# Tuning a minibinder against a staphylococcal AMP-binding protein

The target is an AMP-binding protein from Staphylococcaceae, possibly just one domain of it.

Target sequence: MKDIVYSLIENEKNYPDQIAIRHNDETINYRELNQYTNRLAELIKDSQSPLIVYGHMSPYMIVGMLASLKAGCGYVPIDVSMPEDRISSIIEKVEPDYTLNTTESLLDIKHNHIFDLNIFNDMDTS

Its binding site combines helices, strands and loops, with both hydrophobic and polar side chains. The binder is a 63-residue miniprotein built from β-strands.

Starting design: SYTVTYRRDGNSLEIEFTDEDSGDTITLLIEEDDDGIYTITYSFKSGDDDDEDTDTIELILRN

All structures and outcomes here are predictions, and none is a measurement. Each step mutates the binder and is judged against the current lead, the best design so far.

## Step 1: E16V

What happens when a glutamate in the binder's second strand becomes valine?

Result: The predicted effect is neutral, and the lead stays. Neither side chain makes steady contact with the target, which may be why removing the charge matters little.

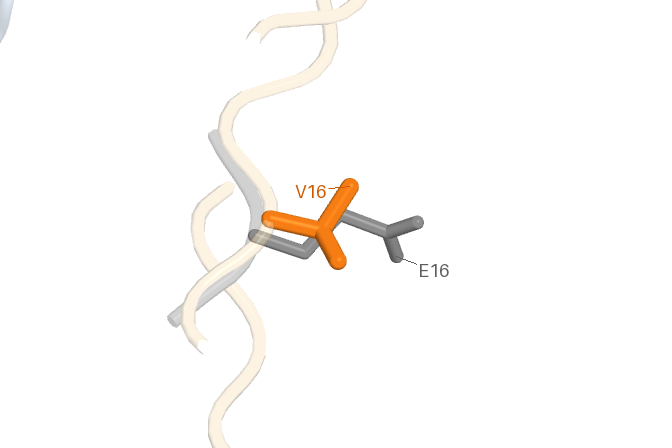
E16V, with the old side chain gray and the new one orange; target residues are blue in the close-ups, but none is near enough to appear here. In every panel, a dashed line is a polar contact in that particular model; only those that persist from model to model count as bonds in the text.

## Step 2: Y2L

Can leucine stand in for tyrosine in the first strand?

Result: The predicted effect is negative, so Y2 stays. Tyrosine rests against the target's V76, I90 and K93, while leucine keeps only V76. The smaller side chain probably cannot span this patch.

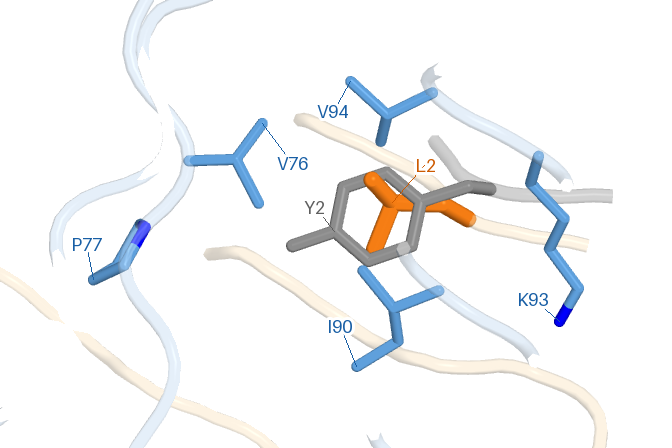
Y2L near target residues V76, I90 and K93.

## Step 3: I60F

What does an aromatic ring do in the fifth strand?

Result: The mutation is dropped, with a negative predicted effect. Backbone hydrogen bonds to the target's A20 and Y30 survive, and the ring adds packing on I19, A20 and R22. Elsewhere, binder I26 loses target M82 and binder D55 stops packing on target H23, suggesting that the ring shifts the fit.

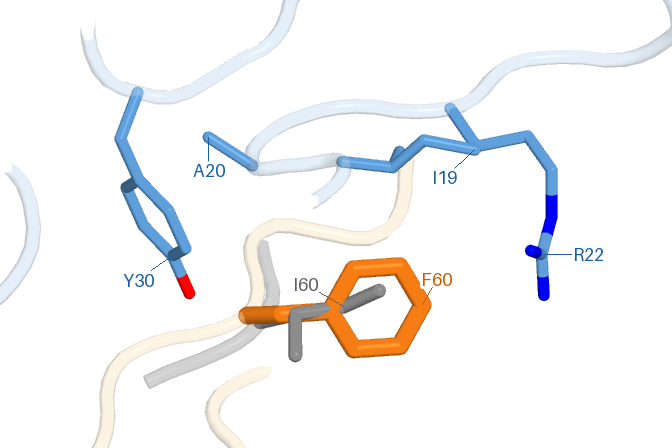
I60F among target residues I19, A20, R22 and Y30.

## Step 4: E58Y

How does tyrosine compare with glutamate, two positions earlier?

Result: The predicted effect is negative, and E58 remains. The backbone still pairs with the target's R22, but packing replaces the salt bridge to that arginine, apparently a poor exchange. Binder Y2 and D55 also lose their packing on target K93 and H23, respectively.

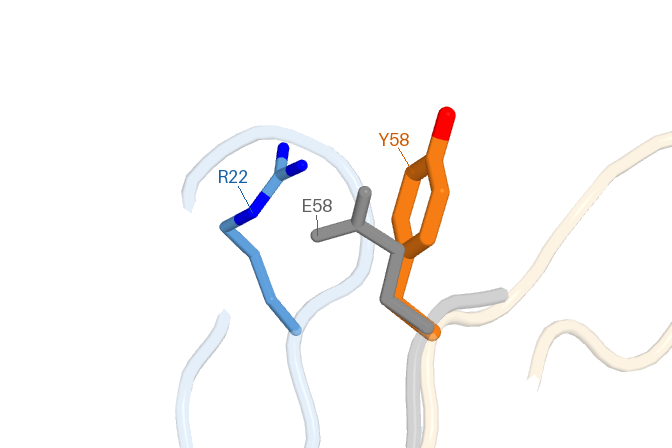
E58Y beside target R22.

## Step 5: L59V

What if the leucine between those positions is shortened?

Result: Valine has a negative predicted effect and is discarded. L59 lies against the target's I21, whereas the mutant cannot be placed reliably. Valine suits strands but may lack the reach needed here.

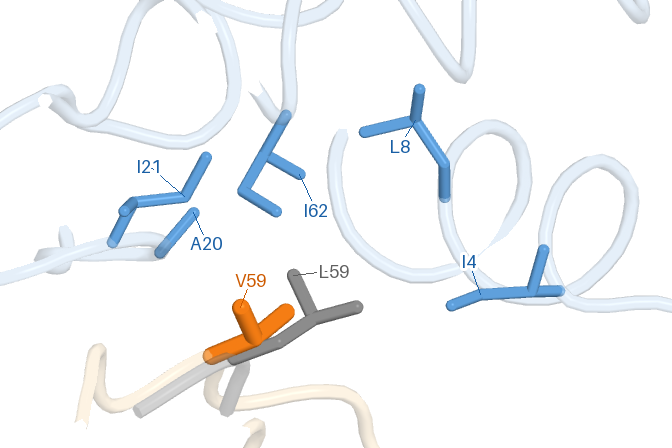
L59V near target residues A20, I21 and I62.

## Step 6: F17P

How does proline fare in the second strand?

Result: Its predicted effect is negative, leaving the lead unchanged. F17 sits on the target's Y75 and P77, and without it the docking becomes uncertain. Proline removes both the ring and a backbone hydrogen-bond donor, and either loss could matter.

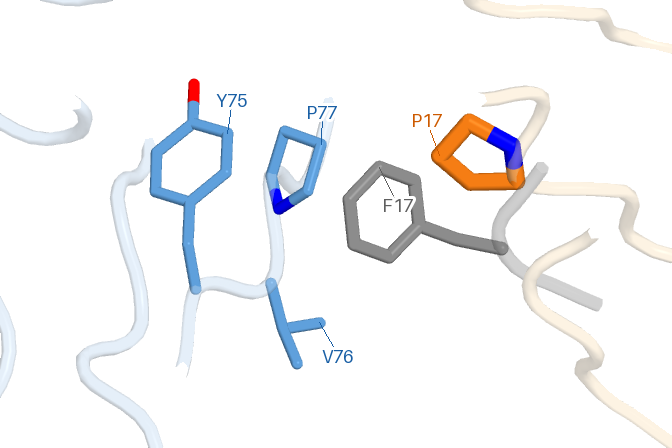
F17P facing target residues Y75, V76 and P77.

## Step 7: F17M

What about methionine at the same position?

Result: Again the predicted effect is negative, so F17 stays. No dependable binding mode emerges, although methionine is hydrophobic and has a normal backbone. The common loss is the flat ring, which probably suits the target's Y75 and P77.

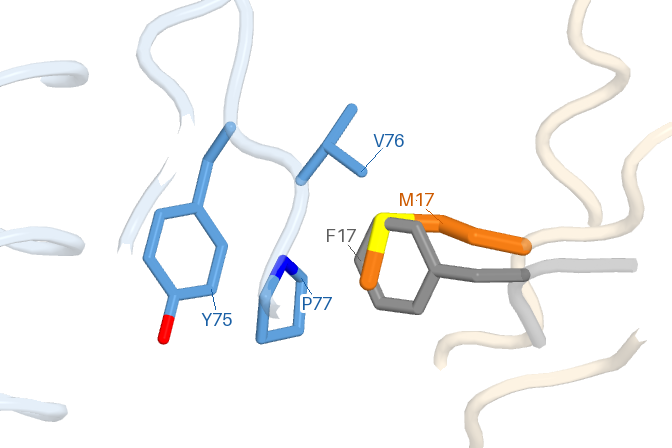
F17M facing target residues Y75, V76 and P77.

## Step 8: L61N

Can a polar amide replace leucine at the end of the fifth strand?

Result: The predicted effect is strongly negative, and L61 is kept. Leucine nestles against I4, S7 and L8 on a target helix, while the mutant has no convincing placement. Asparagine is similar in size but probably too polar for this patch.

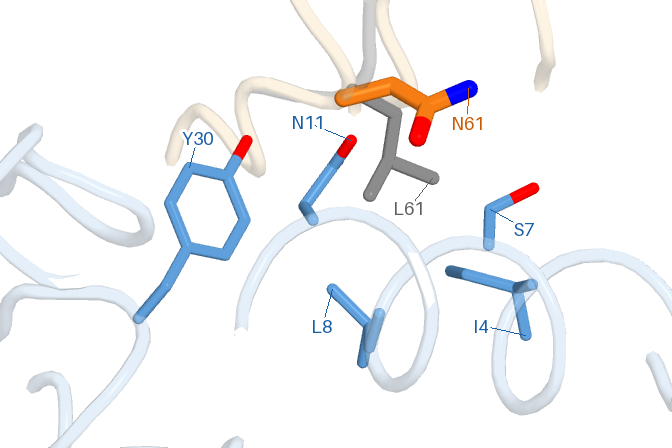
L61N near target residues I4, S7 and L8.

## Step 9: T56S

What follows from removing a methyl group in the fifth strand?

Result: The predicted effect is positive, and T56S enters the lead. Threonine and serine both merely graze the target's H23, so the contacts do not explain the gain.

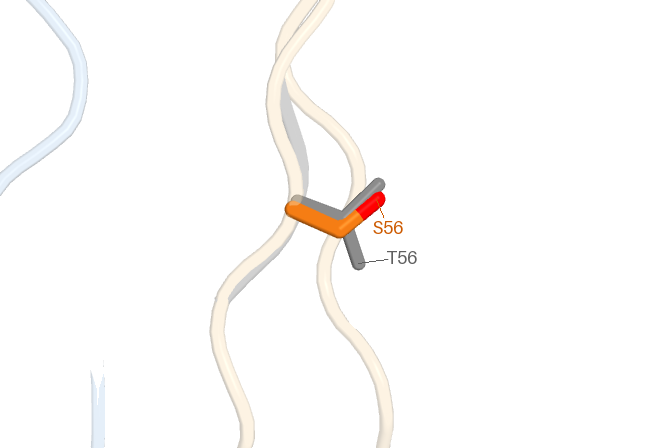
T56S, with no target residue near enough to be drawn.

## Step 10: F17M

How does methionine at position 17 behave alongside S56?

Result: This time the predicted effect is strongly negative, and the lead holds. Here F17 covers the target's Y75, V76 and P77, and replacing it again leaves the complex uncertain. That strengthens the case for the ring.

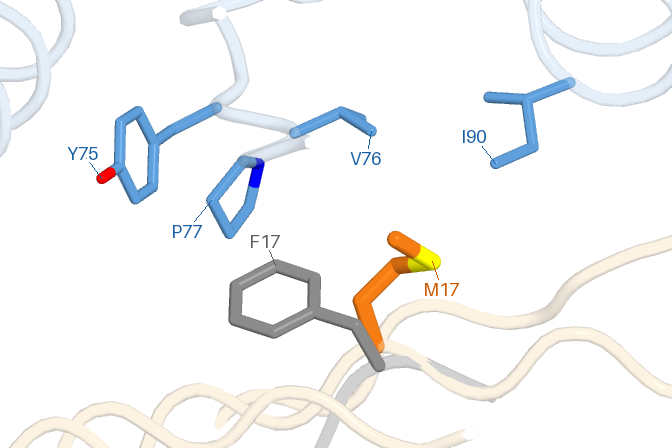
F17M near target residues Y75, V76, P77 and I90.

## Step 11: Y42K+L61E

What do new charges in the fourth and fifth strands do?

Result: The pair has a strongly negative predicted effect and is discarded. Y42 had packed on the target's H56 and M57 and hydrogen-bonded to D79, while L61 covered I4, S7 and L8. The mutant lacks a reliable placement. Burying either charge could be costly, but their effects cannot be separated.

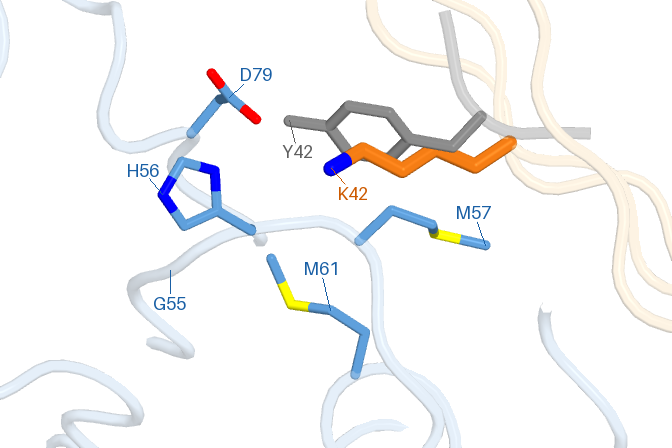
Y42K near target residues H56, M57 and D79.

## Step 12: L28M

Can methionine replace leucine in the third strand?

Result: A strongly negative predicted effect keeps L28 in place. Leucine only brushes the target's M65 and Y75, yet the mutant's docking is uncertain. Such light contacts do not account for so large a loss.

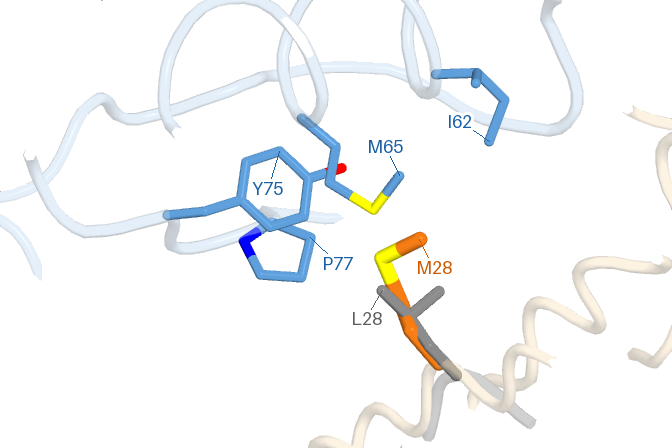
L28M near target residues M65 and Y75.

## Step 13: Y2F+F44Y

What if one ring loses a hydroxyl and another gains one?

Result: The predicted effect is strongly negative, and neither mutation is kept. In the current lead, Y2 meets the target's V76, I90 and K93, and F44 meets D79 and M82. The mutant cannot be positioned with confidence, and this step alone cannot say which change is responsible.

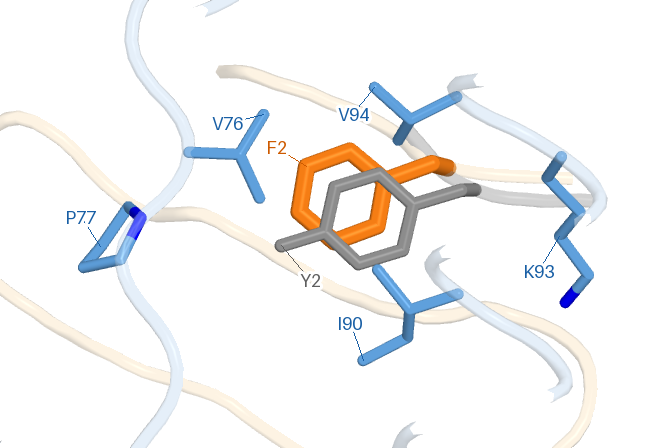
Y2F near target residues V76, P77, I90 and K93.

## Step 14: F44Y

What does the fourth-strand mutation do alone?

Result: The predicted effect is neutral, so the lead retains F44. Tyrosine lies on the target's D79 and M82 just as phenylalanine does. The previous loss therefore probably comes from Y2F, or from the combination.

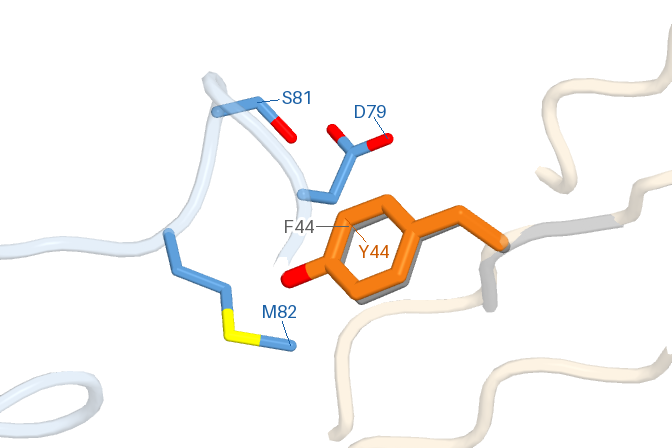
F44Y beside target residues D79, S81 and M82.

## Step 15: I60V+R62G

What happens when two side chains near the binder's C-terminus shrink?

Result: Together they have a strongly negative predicted effect and are dropped. The I60 backbone had bonded to the target's A20 and Y30. R62 had packed on target N11 and Y15, hydrogen-bonding to Q18 and, through its backbone, to N11. No reliable complex remains. Glycine removes a side chain and may loosen the tail, but valine could also contribute.

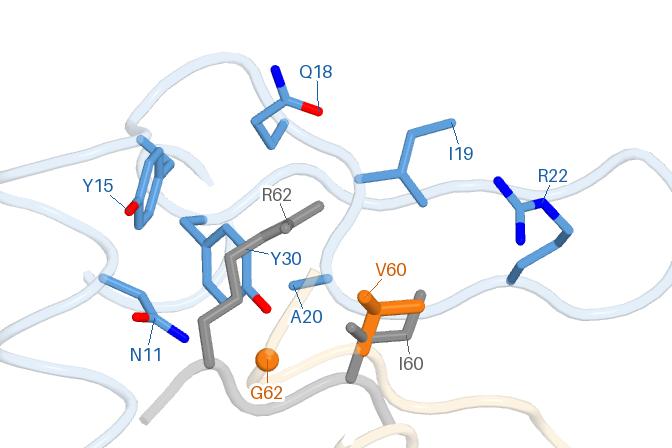
I60V+R62G near target residues N11, Y15, Q18, A20 and Y30.

## Step 16: D19Q

How does a longer, uncharged side chain compare with aspartate in the second strand?

Result: The predicted effect is positive, making this the current lead. The salt bridge to the target's K93 gives way to packing on M82. Binder Y2 also leaves K93, gaining M82 and a hydrogen bond to the target's P77 backbone. Binder D21 forms a salt bridge with target R86, while binder S22 and F17 lose R86 and Y75, respectively. The gain may come from this wider resettling.

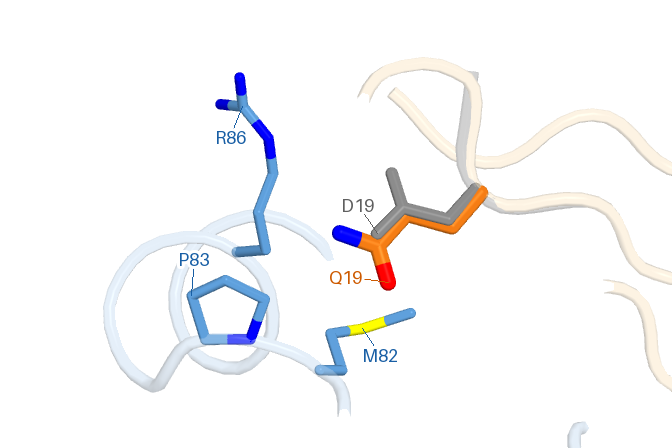
D19Q near target residues M82, P83 and R86, with the old binder overlaid on the new pose.

## Step 17: L61Y

What about a large aromatic at position 61?

Result: The predicted effect is strongly negative, and leucine stays. L61 packs on the target's S7 and L8 in this lead, while the tyrosine variant finds no trustworthy placement. Taken with the earlier variants, this suggests that the spot favors a medium-sized, nonpolar side chain.

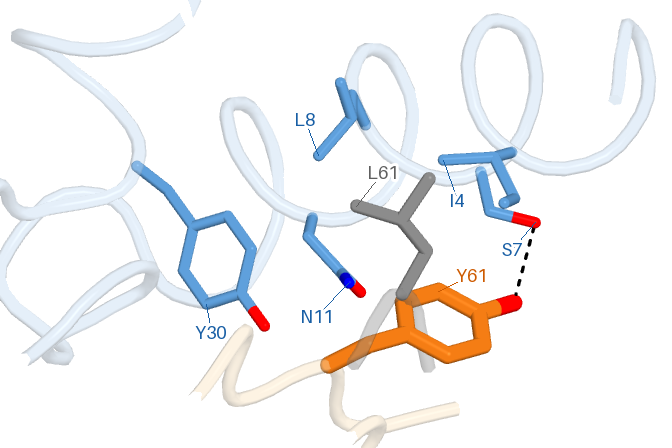
L61Y near target residues I4, S7, L8 and N11.

## Step 18: Y38L+D53V

What do aliphatic side chains do in the fourth strand and the following loop?

Result: The pair joins the lead with a positive predicted effect. Y38 had touched the target's K2, D3, I4 and S7, whereas L38 touches M1, K2 and I4. Binder E32 gains packing on target M1, the binder's G36 backbone bonds to target K2, and binder L61 reaches target N11. Position 53 has no steady contact either way. A closer fit at the target's N-terminus is plausible, but neither mutation is tested alone.

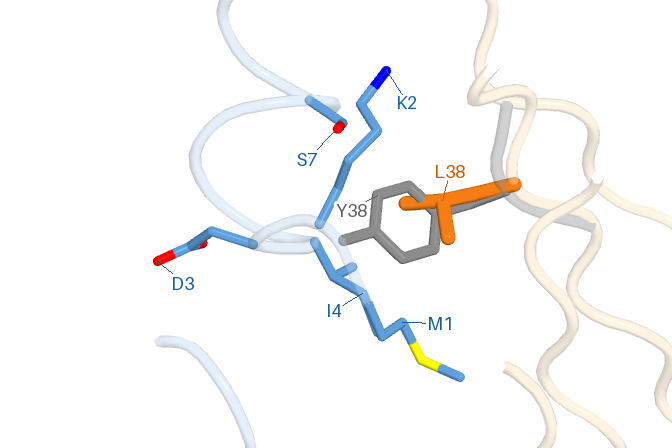
Y38L near target residues M1, K2, D3, I4 and S7.

## The final design

The best design carries D19Q+Y38L+D53V+T56S. It is predicted to be far better than the start, with a confidently modelled interface.

Final sequence: SYTVTYRRDGNSLEIEFTQEDSGDTITLLIEEDDDGILTITYSFKSGDDDDEVTDSIELILRN

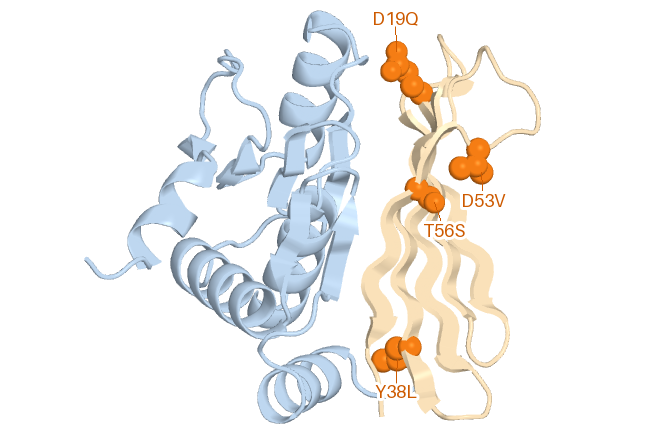
The final complex, with the target pale blue, the binder pale orange and the side chains that differ from the start as orange spheres.

## What this target wants

The predictions favor a sheet that presents aromatic and aliphatic side chains. On the binder, Y2 covers target V76, M82 and I90 and bonds to the P77 backbone, while F17 rests on P77. Y42 and F44 sit around target M57, with tyrosine tolerated at 44. Leucine is favored at 28, 59 and 61, facing target M65, I21 and L8, respectively.

Polar contacts complete the modelled interface: binder D21 pairs with target R86, the I60 backbone with target Y30, and R62 with target N11 and Q18. Glutamine is favored over aspartate at 19, serine over threonine at 56, and L38 and V53 as a pair.

The predictions argue against replacing Y2 or F17, shortening L59, putting methionine at 28 or aromatics at 58 or 60, and making 61 polar or bulky. Y42K+L61E and I60V+R62G are also disfavored, though only tested as pairs.